Design review of a minibinder against Treponema RimP

The starting design is a 69-residue minibinder modelled with its second strand lying along an exposed strand of the target, ribosome maturation factor RimP from Treponema. Every structure and outcome here is computed, and none comes from measurement.

Target: MEFILKKDIPYFSDCEPLVENSGFKLVDLNVFKRQDSWQVKAVIKGEKGVSVKDCASIHRILQARLEAILSSQDVVMEVSSPGINRVIKRSTELFAFKGEQAEIWDSAITEWRRGILKEVTEKNVTLTVNDTDIVIPYENIKKARCNL

Starting design: QRRRERRVFAVELSDEVTYAAVLNSGRGAFSAESLRRFAERFRRENQLSEKLYRQLVRKLAEQLEEYEQ

Predicted complex (target, then binder):
């Protein structure tokens, strides 16, 4: 799992409020230029799941915003749900799964911890395992799985 | 340019868990190759079962067929 801050993800701060104002969480955002077009991949999450209608609504909102920011109408965009048993790629994704079951490979004990992701900060997470709160700093999180 | 419809493909796969995605082609066009690349990536990232992957491929092929008409 890569450690990253939300502020260091290109365009995340521009997109996150729009997704949240629509009632969803922005799990991840990737924006990069390939040849002559911008490539955008957004993953969104909702408490009651995410339908294709929800993805279409967010797609329209983000498309318009990013076309304006990038000064380009050649934006190839995908908006999708996170899928089950998601392998977490970047630490910022964990914010969207707060309050849900997670599995974390903790390098301090060389073991998987499974529990409820009680708290997520920019420095660590708190995982509740069998009613015990365990604080795990990001430097010890080698692998994580969410949306179990 | 704004009047030009953004062509979108939309998929929703349901078993016990729903997977959803909406994607466009930008100014380009959808092709069998671009959709195959999307499908293979989506399968890998979401760990789709073979059953769900076949559903995904079938739904994309149907939409591509309609798009090309």
């Amino acid at each position: 799992m890569e450690f990253i801050l939300k502020k260091d993800i290109p365009y995340f701060s521009d997109c996150e409020p729009l997704v949240e104002n629509s009632g969803f969480k922005l799990v991840d955002l990737n924006v990069f230029k390939r040849q002559d077009s911008w490539q955008v991949k957004a993953v969104i999450k909702g408490e009651k799941g995410v339908s294709v209608k929800d993805c279409a609504s967010i797609h329209r909102i983000l498309q318009a915003r990013l076309e304006a920011i990038l000064s380009s109408q050649d934006v190839v965009m995908e908006v999708s749900s996170p899928g089950i048993n998601r392998v977490i790629k970047r630490s910022t994704e964990l914010f969207a799964f707060k309050g849900e079951q997670a599995e974390i490979w903790d390098s301090a004990i060389t073991e998987w911890r499974r529990g409820i992701l009680k708290e997520v900060t920019e420095k660590n997470v708190t995982l509740t395992v069998n009613d015990t709160d365990i604080v795990i700093p990001y430097e010890n999180i080698k692998k994580a799985r969410c949306n179990l | 340019q704004r009047r030009r419809e953004r062509r979108v493909f939309a998929v929703e796969l349901s078993d016990e868990v729903t997977y959803a995605a909406v994607l466009n082609s930008g100014r380009g066009a959808f092709s069998a190759e671009s959709l195959r690349r999307f499908a293979e990536r989506f399968r890998r990232e979401n760990q789709l079962s073979e059953k769900l992957y076949r559903q995904l491929v079938r739904k994309l092929a149907e939409q591509l067929e309609e798009y090309e008409q």

Binder A20, V22 and N24 make backbone hydrogen bonds with target S81, V79 and M77, and V22 also rests against C55, A56 and H59 of a target helix. From the binder's first strand, R6 forms a salt bridge with target E67, and E12 bonds to the backbone of target V52. The binder's first helix brings F38 and R41 to target E78, and E45 to target K41 and K89. All mutations are in the binder, and each variant is compared with the baseline, the best design so far.

1. With A20G, F38Y and E45L, the binder is expected to bind far less tightly. No reliable pose emerges. The mutations remove a methyl group from beside target S51 and V52, add a hydroxyl near target E78, and delete the charge paired with target K41 and K89. Any of these could contribute.

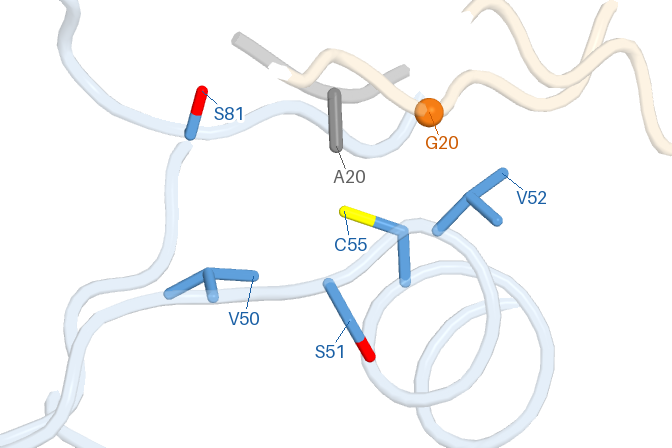
A20G overlaid on the baseline pose near target V50, S51, V52 and S81, with the old side chain gray, the new residue orange and target residues blue. The close-ups each come from a single predicted structure, whose polar contacts are dashed; only those that persist from model to model count as bonds in the text.

2. The predicted affinity of the V17E variant falls far behind the baseline. Binder V17 sits in a loop against target I84, and the variant cannot be placed with confidence. Putting a charge at this nonpolar contact may be costly, at least in the starting sequence.

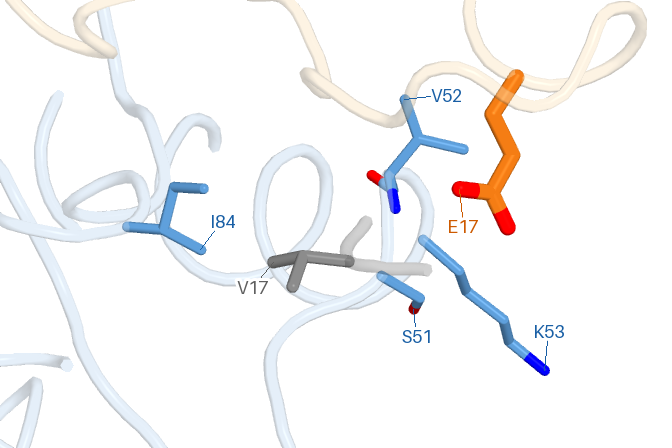
V17E overlaid on the baseline pose near target S51, V52, K53 and I84.

3. For the A20E variant, the prediction is much weaker binding. Binder A20 fits against target S51 and V52 while its backbone pairs with target S81. The variant has no dependable pose, but glutamate plausibly needs more room and more water than this site offers.

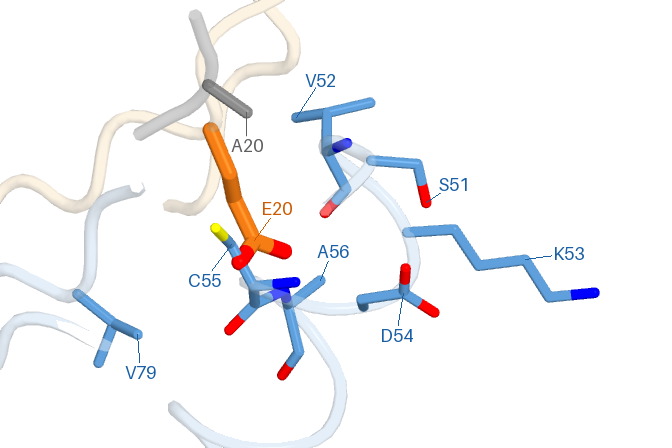
A20E overlaid on the baseline pose near target S51, V52, C55 and V79.

4. Together, R6V, A20D and E45T seem to hurt predicted binding badly. The placement of the binder becomes uncertain. It gives up the charges paired with target E67, K41 and K89, and again carries an acid at position 20. That echoes A20E, though the aspartate's share cannot be separated.

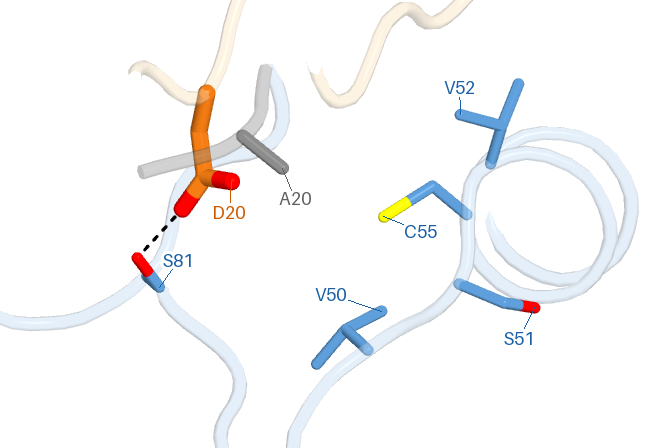
A20D with target V50, S51, V52, C55 and S81.

5. If the binder carries F38M, its complex with the target is predicted to form less readily. Binder F38 lies against target E78 from the first helix. A flat ring may cover that side chain better than flexible methionine does, but there is no trustworthy pose to confirm this.

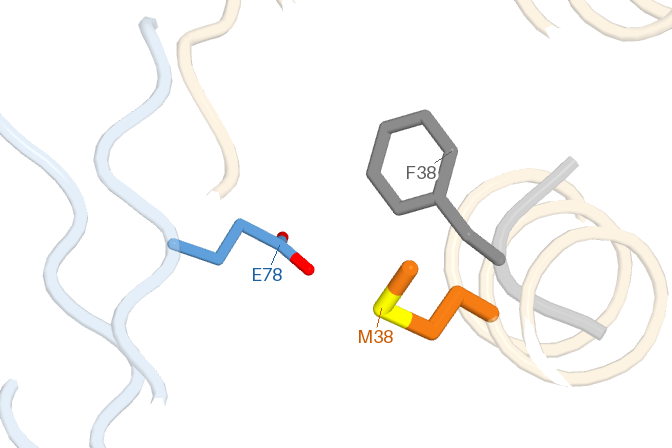
F38M with target E78.

6. With G26I, the binder is expected to bind far less tightly. Binder G26, late in the second strand, only grazes target D74, V75 and V76. The variant has no settled pose. Isoleucine may crowd this stretch or resist a backbone shape that glycine allows.

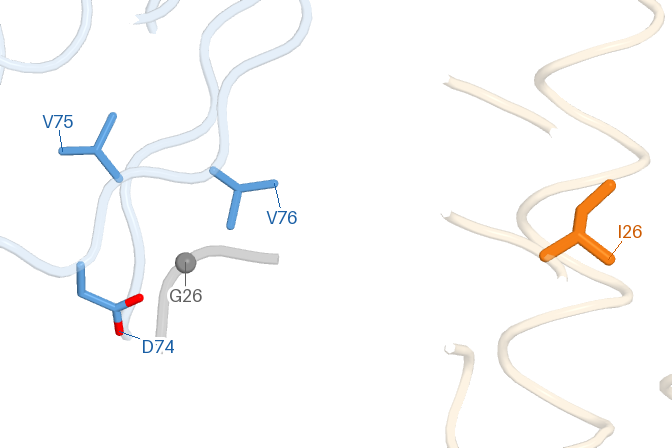
G26I overlaid on the baseline pose near target D74, V75 and V76.

7. The computed affinity of the T18L variant comes out far behind the baseline. Binder T18, early in the second strand, makes only glancing contact with target V50 and S81, and the variant cannot be placed reliably. Such light contacts do not explain so large a loss.

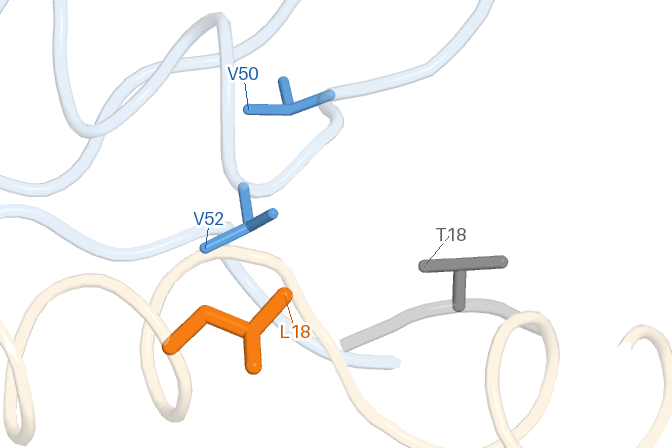
T18L overlaid on the baseline pose near target V50 and V52.

8. For the variant with R6T, F42M and E45W, the prediction is weaker binding. No convincing pose results. Binder F42 only brushes target E78 and S80, whereas R6 and E45 make salt bridges. Losing those charges is a plausible cause, though no mutation is isolated.

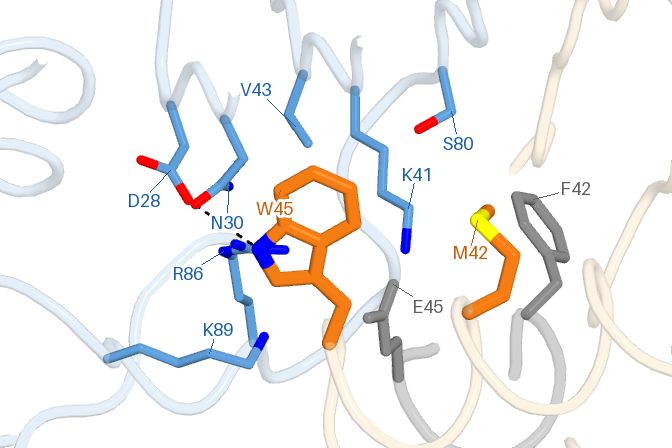
E45W and F42M with target K41, V43, S80, R86 and K89.

9. The combination of A10F, A21V and Q47K seems to do little to predicted binding. Binder F10 gains packing against target V52 and A56, but V21 sits more loosely on target S80, and K47 loses the hydrogen bond to target N85. Elsewhere, binder T18 gains a hydrogen bond while E12, R27 and N46 lose theirs. Gains and losses may cancel, and the starting design remains the baseline.

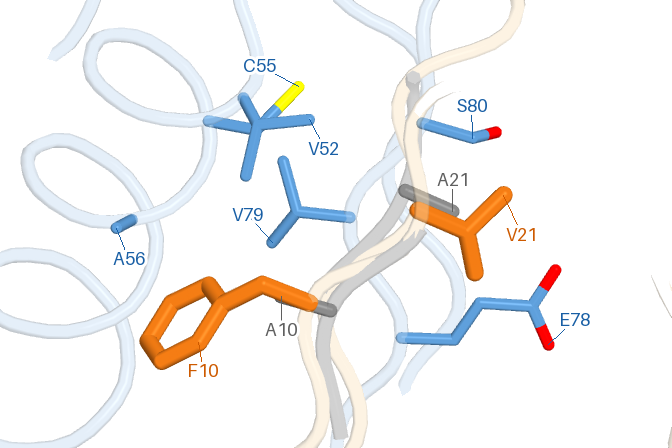
A21V and A10F with target V52, A56, E78 and S80.

10. If the binder carries N24M, the complex is predicted to form far less readily. The amide of binder N24 hydrogen-bonds to target Q63 and to the backbone of target V75 and M77. Methionine cannot reproduce those bonds, and with no reliable pose, there is no sign that anything compensates.

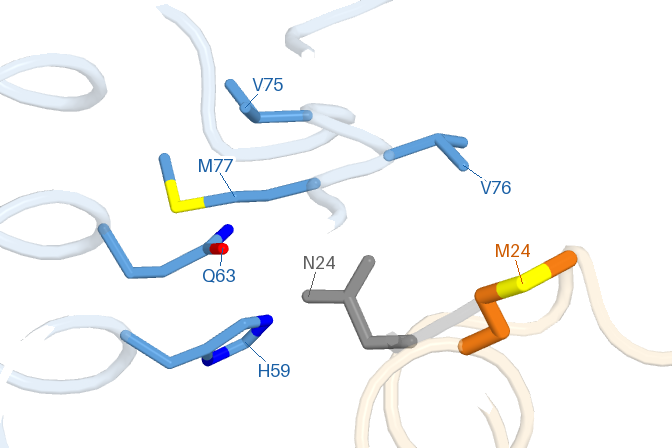
N24M overlaid on the baseline pose near target H59, Q63, V75 and M77.

11. With V17E, T18S and S34E, the binder is expected to bind far more tightly. The contacts do not explain the gain. Binder E17 lies against target I84 as valine did, neither S18 nor the helix residue E34 holds a steady contact, and Q47 loses its bond to target N85. Since V17E alone is strongly unfavorable, its effect appears to be altered or outweighed by one or both companions. All three mutations carry forward as the new baseline.

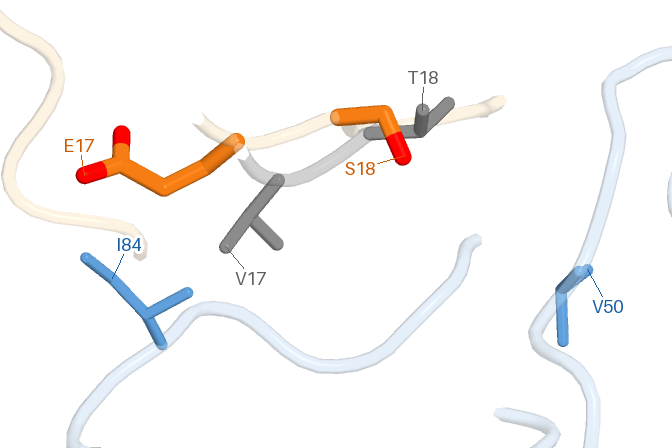
T18S and V17E with target V50 and I84.

12. The predicted affinity of the A39S variant trails the new baseline. Neither residue at this helix position touches the target steadily, and binder F42 even gains contact with target S80. The cost may lie within the binder, since serine favors a helix less than alanine does.

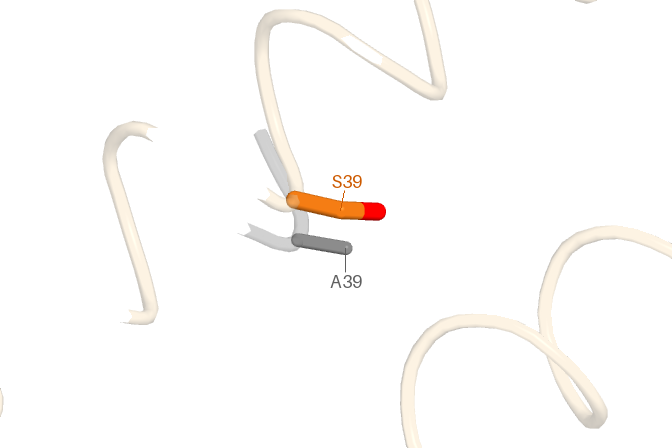
A39S, with no target residue close enough to be drawn.

13. For the Q47G variant, the prediction is weaker binding. In this baseline, binder Q47 only skims target N85, and glycine keeps no steady contact. Little is lost at the interface, so added flexibility in the loop after the first helix may be responsible.

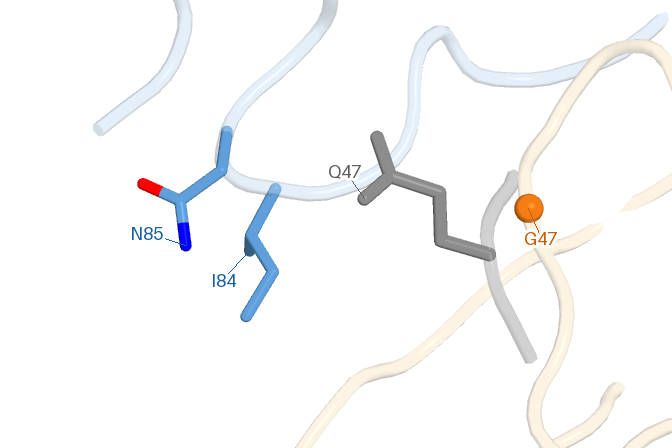
Q47G with target I84 and N85.

14. The N46Y mutation seems to leave predicted binding about the same. At the end of the binder's first helix, N46 bonds to the backbone of target G83. Tyrosine instead bonds to target S80 and the S81 backbone and lies against target P82 and G83. The broader contact brings no clear benefit and is not carried forward.

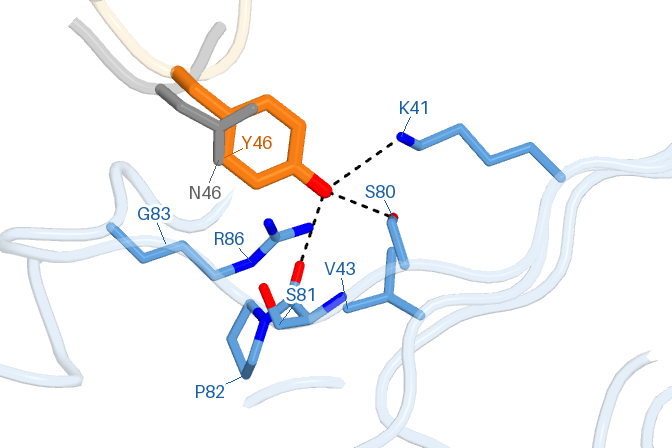
N46Y with target S80, S81, P82 and G83.

15. If the binder carries R6Q, E17M and R41F, the complex is predicted to form far less readily. The variant has no dependable pose. It lacks the arginines that pair with target E67 and E78, which may matter, but the loop residue against target I84 changes too.

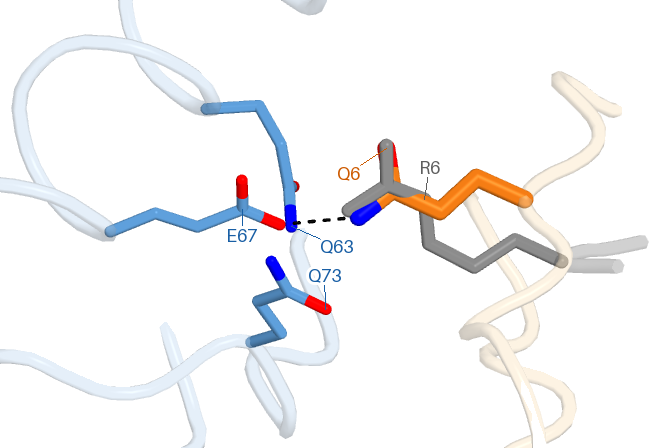
R6Q with target Q63, E67 and Q73.

16. With R6K, F38Y and R41L, the binder is expected to bind far less tightly. Binder K6 keeps the salt bridge to target E67 but loses the packing against target Q63. Binder Y38 trades packing for a hydrogen bond to target E78, while L41 loses the salt bridge to that same glutamate. Binder A20 and A21 also lose packing, although F42 gains some. Like the previous variant, this suggests that the arginines matter without isolating either.

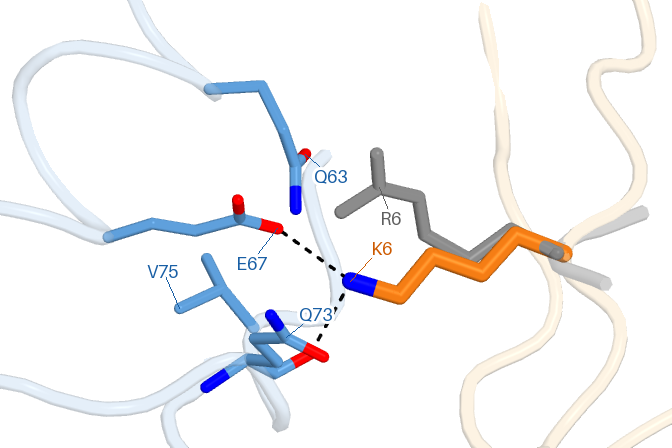
R6K with target Q63, E67, Q73 and V75.

17. The computed affinity of the Q47Y variant falls far behind the baseline. Binder Q47 has only marginal contact with target N85, and the variant cannot be placed confidently, so the contacts leave the loss unexplained. With glycine also unfavorable, this loop may prefer a flexible polar side chain.

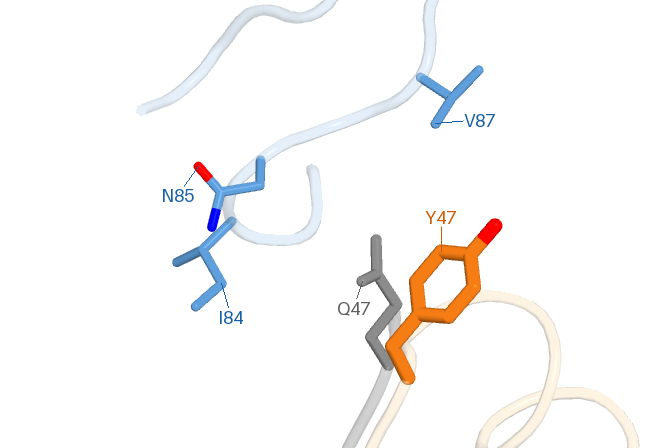
Q47Y overlaid on the baseline pose near target I84, N85 and V87.

18. For the N24I variant, the prediction is much stronger binding. Binder N24 hydrogen-bonds to target H59, V75 and M77, whereas I24 lies against target E78, because the whole strand shifts register by one residue. Binder A21 now pairs with target S81, L23 with target V79, and S25 with target M77, taking over from A20, V22 and N24. Binder R6 and Y19 gain hydrogen bonds to the backbone of target V75 and V50, respectively. Isoleucine is β-branched and suits strands, so it may stabilize this alignment in a way that methionine, tried in the starting sequence, does not. N24I joins the baseline.

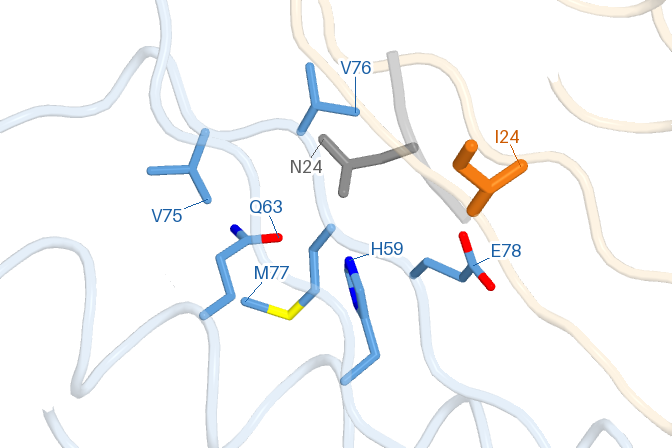
N24I with target H59, Q63, V75, M77 and E78.

19. Together, A10P, A21L and R41Q seem to hurt predicted binding badly. No reliable pose remains, and each mutation is suspect. Proline can disrupt the binder's first strand, leucine enlarges the residue now fitted against target S51 and V52, and glutamine cannot keep the salt bridge to target E78. The baseline stands.

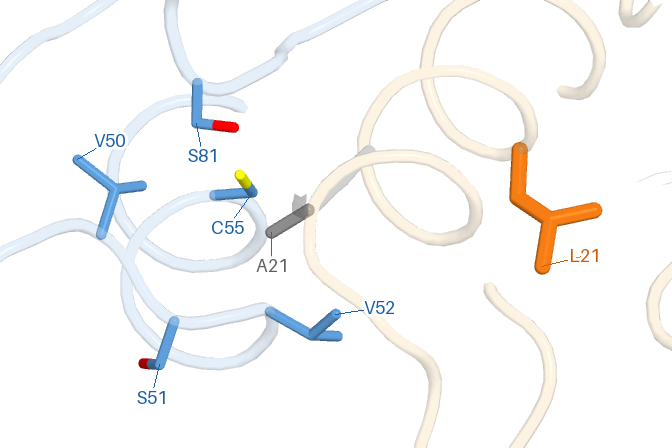
A21L overlaid on the baseline pose near target S51, V52, C55 and S81.

The best design overall is variant 18, which carries V17E, T18S, N24I and S34E. It is predicted to bind far better than the starting design, and its interface is modelled with confidence.

Final design: QRRRERRVFAVELSDEESYAAVLISGRGAFSAEELRRFAERFRRENQLSEKLYRQLVRKLAEQLEEYEQ

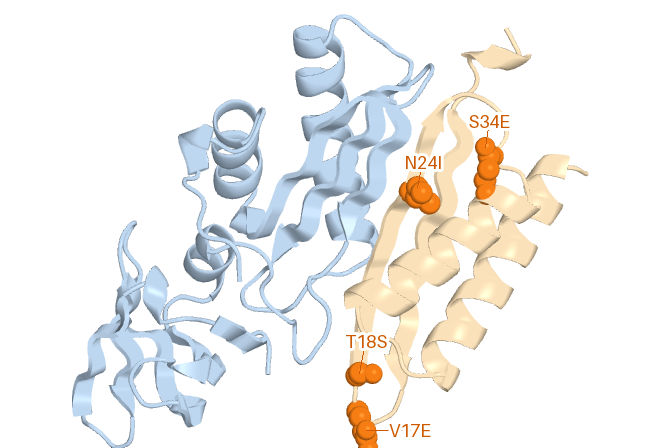
The final complex, with the target pale blue, the binder pale orange and the side chains that differ from the start as orange spheres.

Against this target, the predictions favor a binder strand that pairs with target M77, V79 and S81. In the final register, that means a small residue at binder position 21 beside target S51 and V52, and an aliphatic one at 23 against target C55, A56 and H59. Isoleucine at binder position 24 covers target E78, and a small polar residue at 25 bonds to target H59. These roles pass between residues when the strand shifts, so the register is worth checking after any strand mutation.

Around the strand, the favored design keeps binder R6 and R41 opposite target E67 and E78, an aromatic F38 against target E78, and an acidic E45 opposite target K41. Support for those charges comes only from combined mutations, and binder E17, S18 and E34 are likewise supported only as a set. The predictions disfavor bulky or acidic residues in the alanine site beside target V52, and glycine or tyrosine at binder position 47. In the starting register, they also disfavor large hydrophobic residues at binder positions 18 and 26, so a position with little target contact should not be assumed free to change.